The target is an acyl-CoA transferase from Rhodobacterales. Its binding site is a β-sheet face bordered by loops, where hydrophobic side chains lie next to a row of acidic ones.

Target sequence: MPSTHETAIAALVAALAPHPARVLREAELPHACPAEGLINVQPADPDEGEQHLGTGTREFERDIELECVVQGSDAEERDAGLDALMQGVVALLLADRSLGGAVTYLRVNAPQGTDVVPMDGAESLKGAVLPVTIYYETPDNPME

Starting sequence of the 82-residue minibinder: GEEERKRLALERIMKVVKAARKAMAKFASIAENSKDKRIIRTAKFFFEVFSQNAAKAILEIFEEYGVDDEELKRKVMELLNS

Predicted complex (target, then binder):
Amino acid sequence: MPSTHETAIAALVAALAPHPARVLREAELPHACPAEGLINVQPADPDEGEQHLGTGTREFERDIELECVVQGSDAEERDAGLDALMQGVVALLLADRSLGGAVTYLRVNAPQGTDVVPMDGAESLKGAVLPVTIYYETPDNPME
Amino acid sequence: GEEERKRLALERIMKVVKAARKAMAKFASIAENSKDKRIIRTAKFFFEVFSQNAAKAILEIFEEYGVDDEELKRKVMELLNS
């Protein structure tokens, strides 16, 4: 039985399934960016907040960085593509901020760290990080 | 001929290599100089994506020009990742 921590991450990845980009989780192998774009889901360690003394419930918040990459032959195409990719992510996540009850709620933060590699020829890349914070609770056993 | 096709292919390829290595060096520098594990992971991820896309572009250029020289391909990939 997966822990609450694992259930929350899996639900976030599942919420992104309709997105046209390729979605990876903690990519282990090198990947080229496909034509549809690339999103790598990169969770940080959970941070524990307060524990409810009456119930023993433990509160966690966890940052999840969505590493987003697009390709396009000119800067306008790359700018528009990356913006559209991230808008699509936000639309999917905000459609159900509880991820079907797997989390208490989530927040999507402003994009960070945009970079461009100009290449001679038809292809160039643009990337950014879209930070998401999820909030969830476990019983006193934090691996439930 | 084959020699001319190799020269033209390499001219384009070296532009790709130069641009990719500039971006890769930036991400490598971020990863080396940061104390934040998240930033290091992100920089390494972007480094790899940019490297793989450059490698793909290089192979596509060799194919476009009909260059079938495995040693040359290996040398170029070695340069990209050096």

At the outset, the binder's second helix lay across the sheet. Its Arg38 and Thr42 met the target's acidic Asp63, Glu65 and Glu67, its Phe45, Phe46 and Val49 covered the area around target Leu38 and Val69, and its Gln52 and Asn53 reached the target's Pro30–Cys33 loop. All structures and effects described here are computed predictions, plausible but untested by experiment. Each variant was compared with the parent sequence, meaning the best design up to that point.

## Variant 1

Phe45→Ile + Glu48→Lys was strongly disfavored by the calculation. Binder Phe45 had rested against target Leu38, Asn40 and Glu67, while Glu48 only grazed target Pro30 and His31. The variant could not be placed reliably. Losing the broad aromatic ring is a plausible cause, although the charge reversal may have contributed.

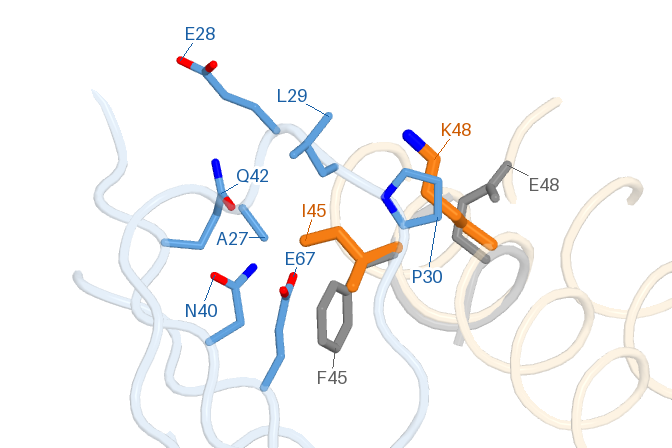
Phe45→Ile + Glu48→Lys overlaid on the parent's pose near target Pro30, Asn40 and Glu67, with old side chains gray, new ones orange and target residues blue. Throughout, dashed lines are the polar contacts of just the one model drawn; the discussion ignores those that don't recur across predictions.

## Variant 2

Thr42→Leu was predicted to bind far worse. The threonine had hydrogen-bonded to target Glu65 and Glu67, and no dependable binding mode emerged without it. Leucine has no hydroxyl to offer a carboxylate, which suggests that the starting design relied on those bonds.

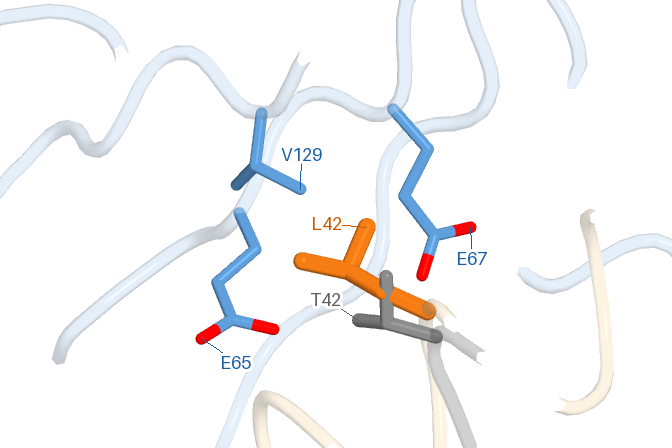
Thr42→Leu overlaid on the parent's pose, beside target Glu65, Glu67 and Val129.

## Variant 3

With Gln52→Ala + Asn53→Thr, predicted affinity was higher. Ala52 still touched target Pro30, His31 and Ala32. Thr53 kept the hydrogen bond to the target's Cys33 backbone and the contacts with its Ala32 and Leu125, while binder Lys56 newly reached Ala32. Compact side chains may have done the same job with less flexibility to lose on binding. Both edits entered the parent sequence.

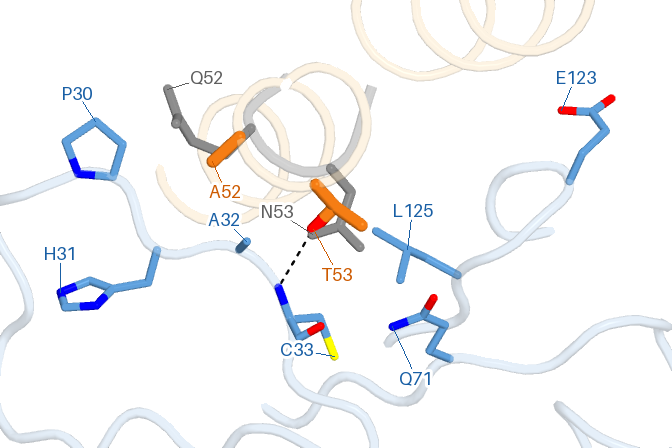
Gln52→Ala + Asn53→Thr with target Pro30, His31, Ala32, Cys33 and Leu125.

## Variant 4

Phe27→Tyr + Phe45→Ile was predicted to be highly deleterious. Phe27, on the binder's first helix, had no lasting target contact, whereas Phe45 spanned target Leu38, Asn40, Glu67 and Val69. The variant's position was uncertain. Suspicion again fell on the isoleucine, though it again came with another edit.

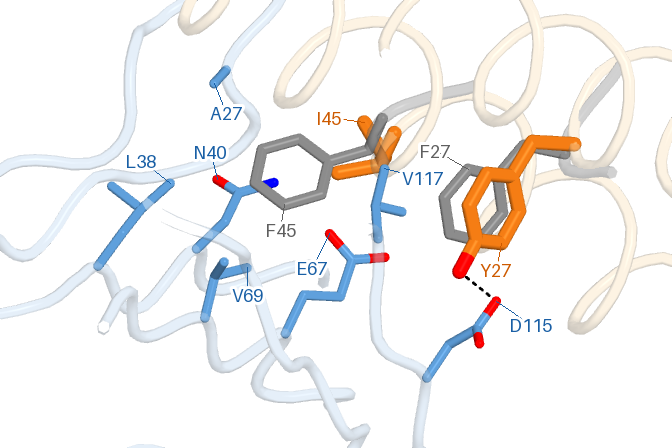
Phe27→Tyr + Phe45→Ile with target Leu38, Asn40, Val69 and Val117.

## Variant 5

The calculation heavily disfavored Phe46→Leu + Val49→Leu. Binder Phe46 had covered target Val69 and Gly127, and Val49 had touched target Leu38 and Val69. No convincing complex was obtained. Both replacements were hydrophobic, so shape probably mattered at one or both positions.

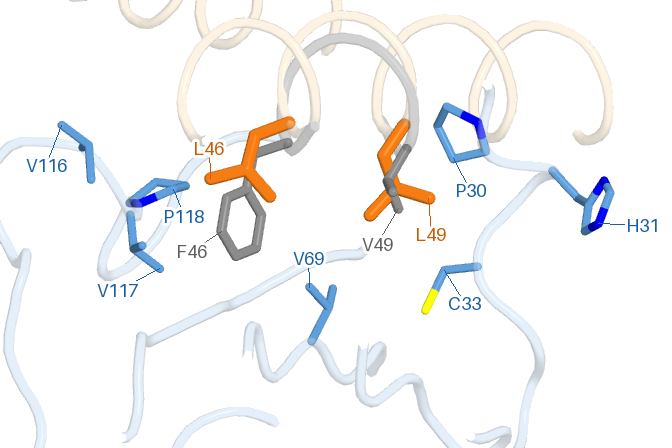
Phe46→Leu + Val49→Leu with target Pro30, Cys33, Val69 and Val117.

## Variant 6

Predicted affinity was much lower for Arg41→Ser + Phe46→Val. Binder Arg41 had lain against target Gln42 and formed a salt bridge with Glu65, which serine cannot do. Glycine leaves room on a sheet that a ring can fill, and valine may have been too short to cover target Gly127. With no reliable placement, either loss could have been responsible.

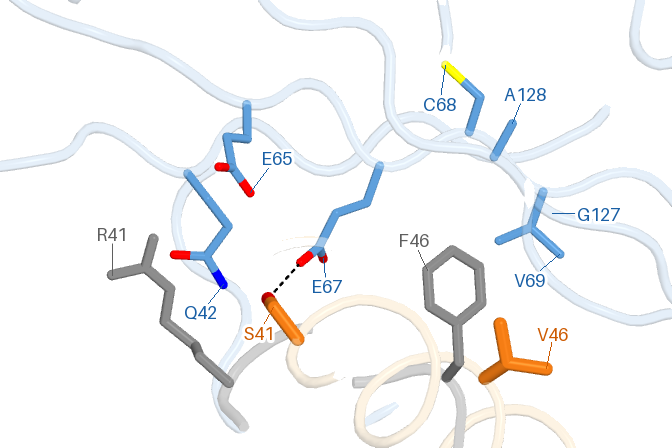
Arg41→Ser + Phe46→Val with target Gln42, Glu65, Val69 and Gly127.

## Variant 7

Phe46→Tyr + Lys56→Trp was predicted to bind worse. Tyr46 stayed on target Val69 and Gly127 and added hydrogen bonds to the backbone of Cys68 and Ala128. Trp56 touched target Ala32, as the lysine had. These contacts do not explain the decline, but new hydrogen bonds need not repay the cost of stripping water from a hydroxyl.

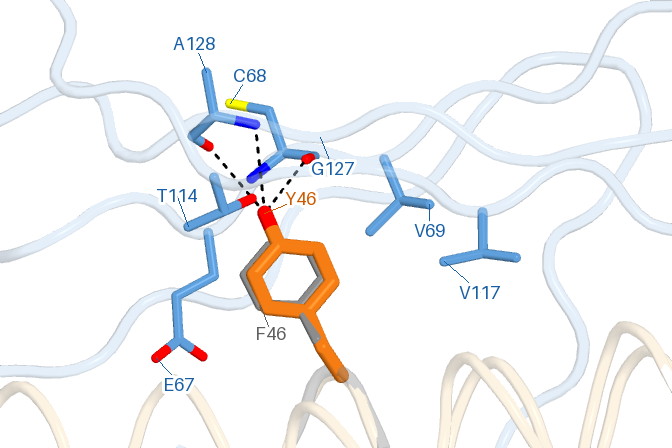
Phe46→Tyr with target Cys68, Val69, Gly127 and Ala128.

## Variant 8

Glu48→Asn was favored by the calculation. The glutamate had only brushed target Pro30, whereas the asparagine settled against it. Binder Phe45 also gained contact with target Ala27, while Thr53 lost target Ala32. A shorter, uncharged side chain may suit this loop, which carries the acidic Glu28. The edit was carried forward.

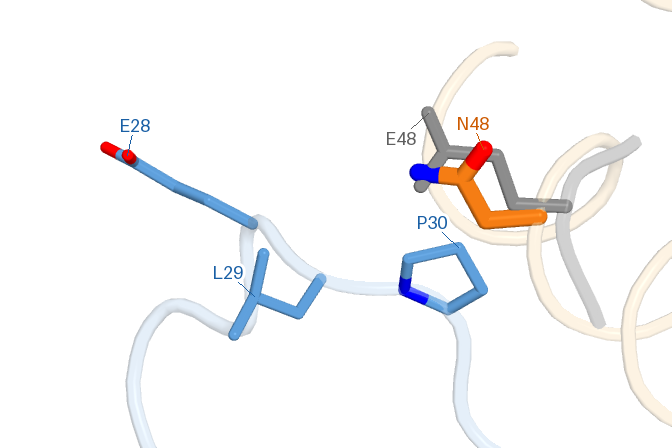
Glu48→Asn beside target Glu28, Leu29 and Pro30.

## Variant 9

Ile39→Lys + Phe46→Trp was predicted to be neutral and was not kept. Binder position 39 made no steady contact, and Trp46 retained target Val69 and Gly127, suggesting room for a larger ring. Binder Val16 gained contacts along target Met119–Gly121, perhaps offset by losses on the second helix, including Thr42's hydrogen bond to target Glu65.

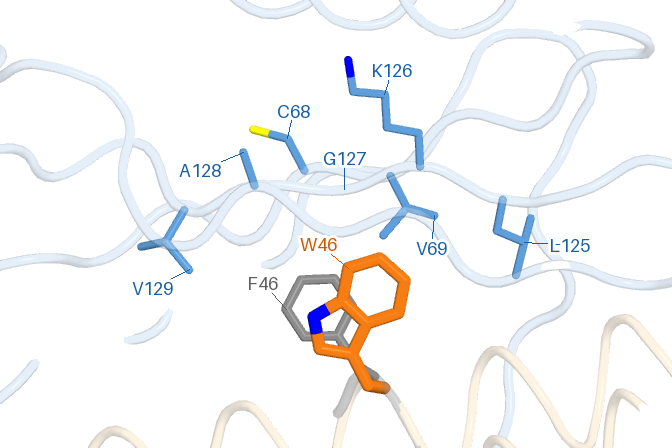
Phe46→Trp with target Val69, Gly127 and Ala128.

## Variant 10

For Ala19→Leu + Asn48→Gln, predicted affinity was lower. Binder Ala19 had touched target Met119, but the larger leucine found no steady partner, while Gln48 remained on target Pro30. Leucine may have been too bulky to sit close to the target, though a cost from glutamine cannot be excluded.

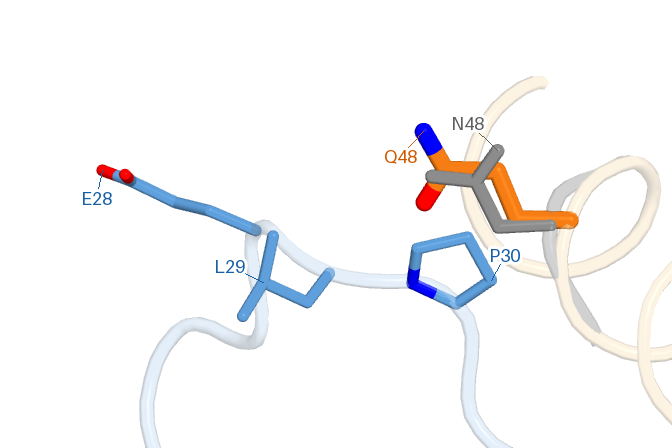
Asn48→Gln beside target Glu28, Leu29 and Pro30.

## Variant 11

Thr42→Leu + Phe50→Val left predicted affinity about the same, and the parent sequence stood. Leu42 gave up the threonine's hydrogen bonds and lay against target Glu67 and Val129. Val50 kept target Val117 but lost Leu125. Binder Val16 gained a backbone hydrogen bond to target Asp120 and a contact with Gly121, which may have compensated. The contrast with variant 2 shows how an edit's effect can depend on the surrounding sequence.

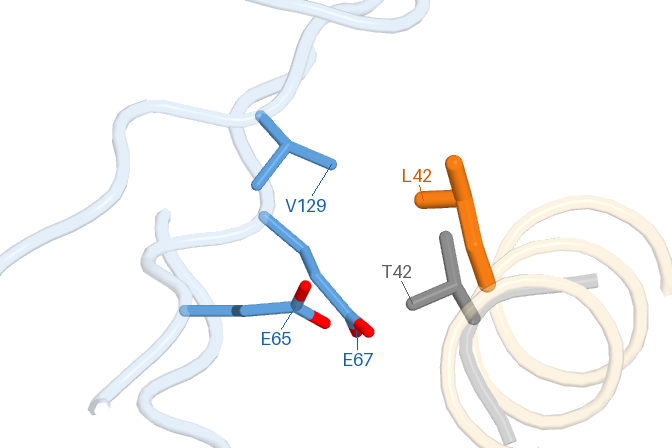
Thr42→Leu with target Glu65, Glu67 and Val129.

## Variant 12

Ala23→Phe + Phe45→Ile was predicted to bind much worse. Binder Ala23 had touched target Val117, and Phe45 had bridged target Ala27, Leu38, Asn40, Glu67 and Val69. As with the earlier Ile45 variants, no trustworthy pose resulted, consistent with a β-branched side chain being unable to cover so wide a patch.

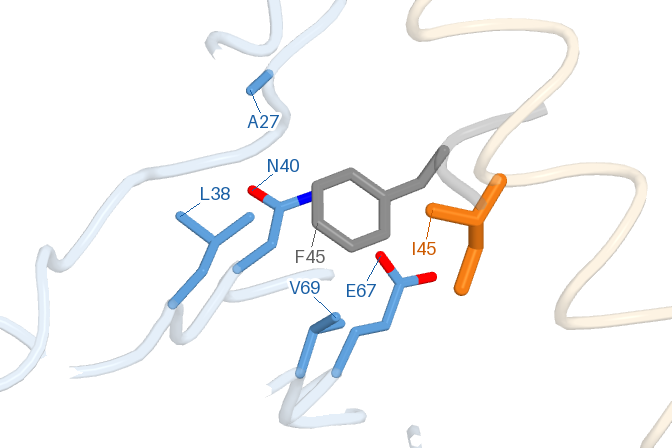
Phe45→Ile with target Ala27, Leu38, Asn40, Glu67 and Val69.

## Variant 13

The calculation was indifferent to Val16→Arg + Ala23→Phe, so neither was retained. Where the valine had skimmed target Met119 and Asp120, Arg16 leaned on Met119 and Ala122. Phe23 extended from target Val117 to Asp115 and Val116. The added contact brought no net gain, but tolerance of Phe23 here further implicated Ile45 in variant 12.

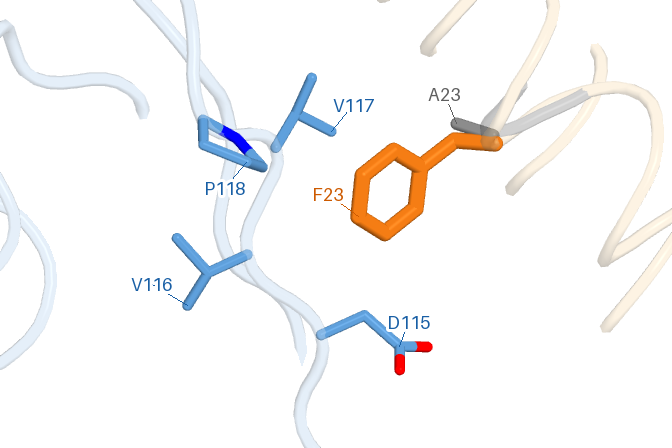
Ala23→Phe alongside target Asp115, Val116 and Val117.

## Variant 14

Arg38→His + Thr53→Tyr was predicted to be severely deleterious. His38 kept only target Ala44, losing the Asp63 salt bridge and the Glu65 contact. Tyr53 exchanged the hydrogen bond to target Cys33 for others to Glu123 and Ser124. Binder Val49 and Lys56 also lost target Leu38 and Ala32, respectively. The pair probably loosened both ends of the helix's footprint.

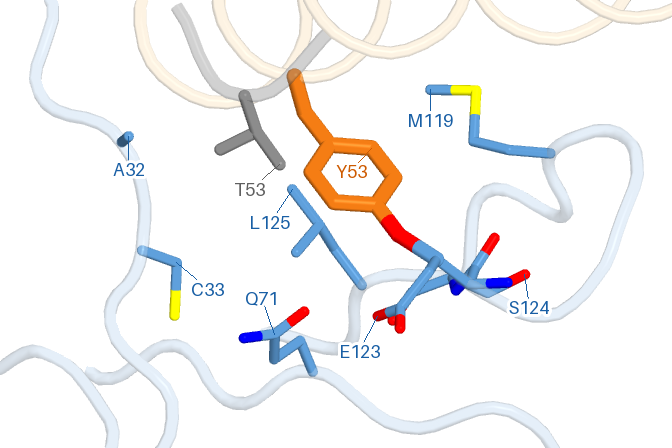
Thr53→Tyr with target Cys33, Met119, Glu123, Ser124 and Leu125.

## Variant 15

Ala19→Ser + Phe50→Val was predicted to be beneficial. Ser19 kept target Met119 and added a hydrogen bond to the Asp120 backbone, while Val50 held target Val117 but released Leu125. Binder Val16 engaged target Asp120 and Gly121, although Thr42 lost its bond to target Glu65 and Val49 its contact with Val69. A smaller residue at 50 and a small hydrogen-bond donor at 19 may together have let the first helix meet this loop. Both edits joined the parent sequence.

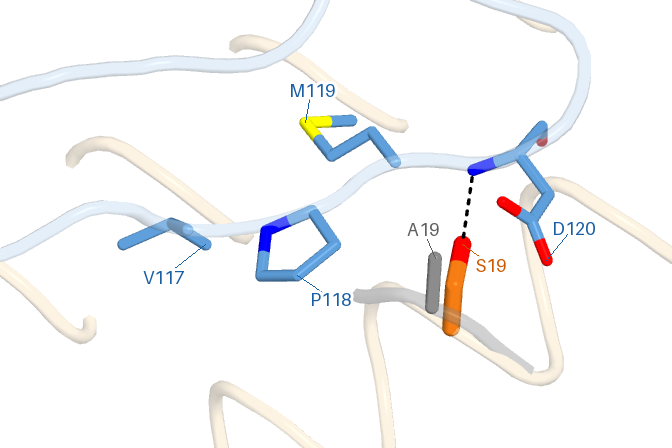
Ala19→Ser with target Val117, Pro118, Met119 and Asp120.

## Variant 16

Ile39→Lys alone made no appreciable difference to predicted affinity and was not adopted. Neither side chain had a persistent target contact, which probably explains why a charge could replace a hydrophobic group here.

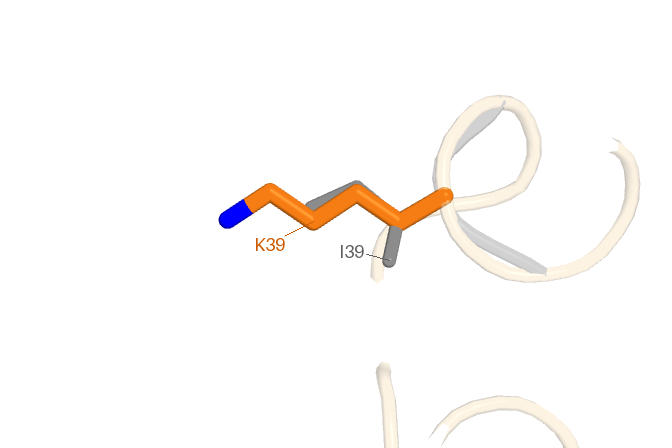
Ile39→Lys, with no target residue near enough to draw.

## Variant 17

Lys15→His + Thr42→Arg was predicted to bind about as well as the parent sequence, which stayed unchanged. His15 touched target Asp120 as the lysine had. Arg42 traded the hydrogen bond to target Glu67 for a salt bridge with Glu65 and contact with Val129. Binder Arg41 lost its bond to the target's Pro43 backbone and Phe46 slipped off Gly127, so gains and losses may have cancelled.

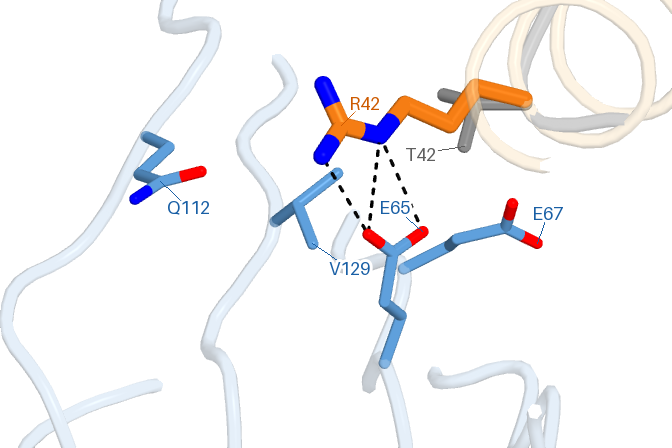
Thr42→Arg with target Glu65, Glu67 and Val129.

## The resulting design

The best design was variant 15, predicted to bind far better than the start, with a confidently modelled interface. It carried Ala19→Ser + Glu48→Asn + Phe50→Val + Gln52→Ala + Asn53→Thr.

Final sequence: GEEERKRLALERIMKVVKSARKAMAKFASIAENSKDKRIIRTAKFFFNVVSATAAKAILEIFEEYGVDDEELKRKVMELLNS

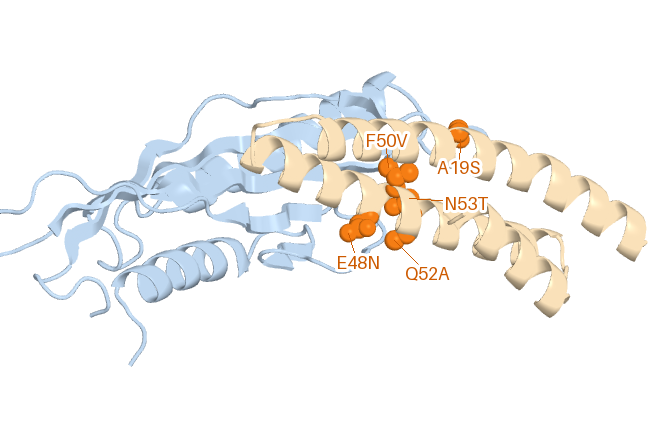
The final complex, with the target pale blue, the binder pale orange and side chains that differ from the start as orange spheres.

The predictions favor a binder with an aromatic center on its second helix: Phe45 over the patch around target Leu38 and Val69, and phenylalanine, or possibly tryptophan, at 46 over target Gly127. Polar anchors flank it, with binder Arg38 paired to target Asp63 and Thr53 bonded to the target's Cys33 backbone. Threonine at binder position 42 suits the acidic row, although later parent sequences tolerated leucine or arginine in paired edits.

Against the target's loops, the predictions favor compact binder residues: Asn48 and Ala52 by target Pro30, Val50 by target Val117, and Ser19 by target Asp120. Of these, only Asn48 was tested alone. On the evidence of paired edits, they disfavor aliphatic replacements for the rings at 45 and 46, Tyr46 with Trp56, Leu19 with Gln48, and giving up Arg38 while placing a bulky ring at 53.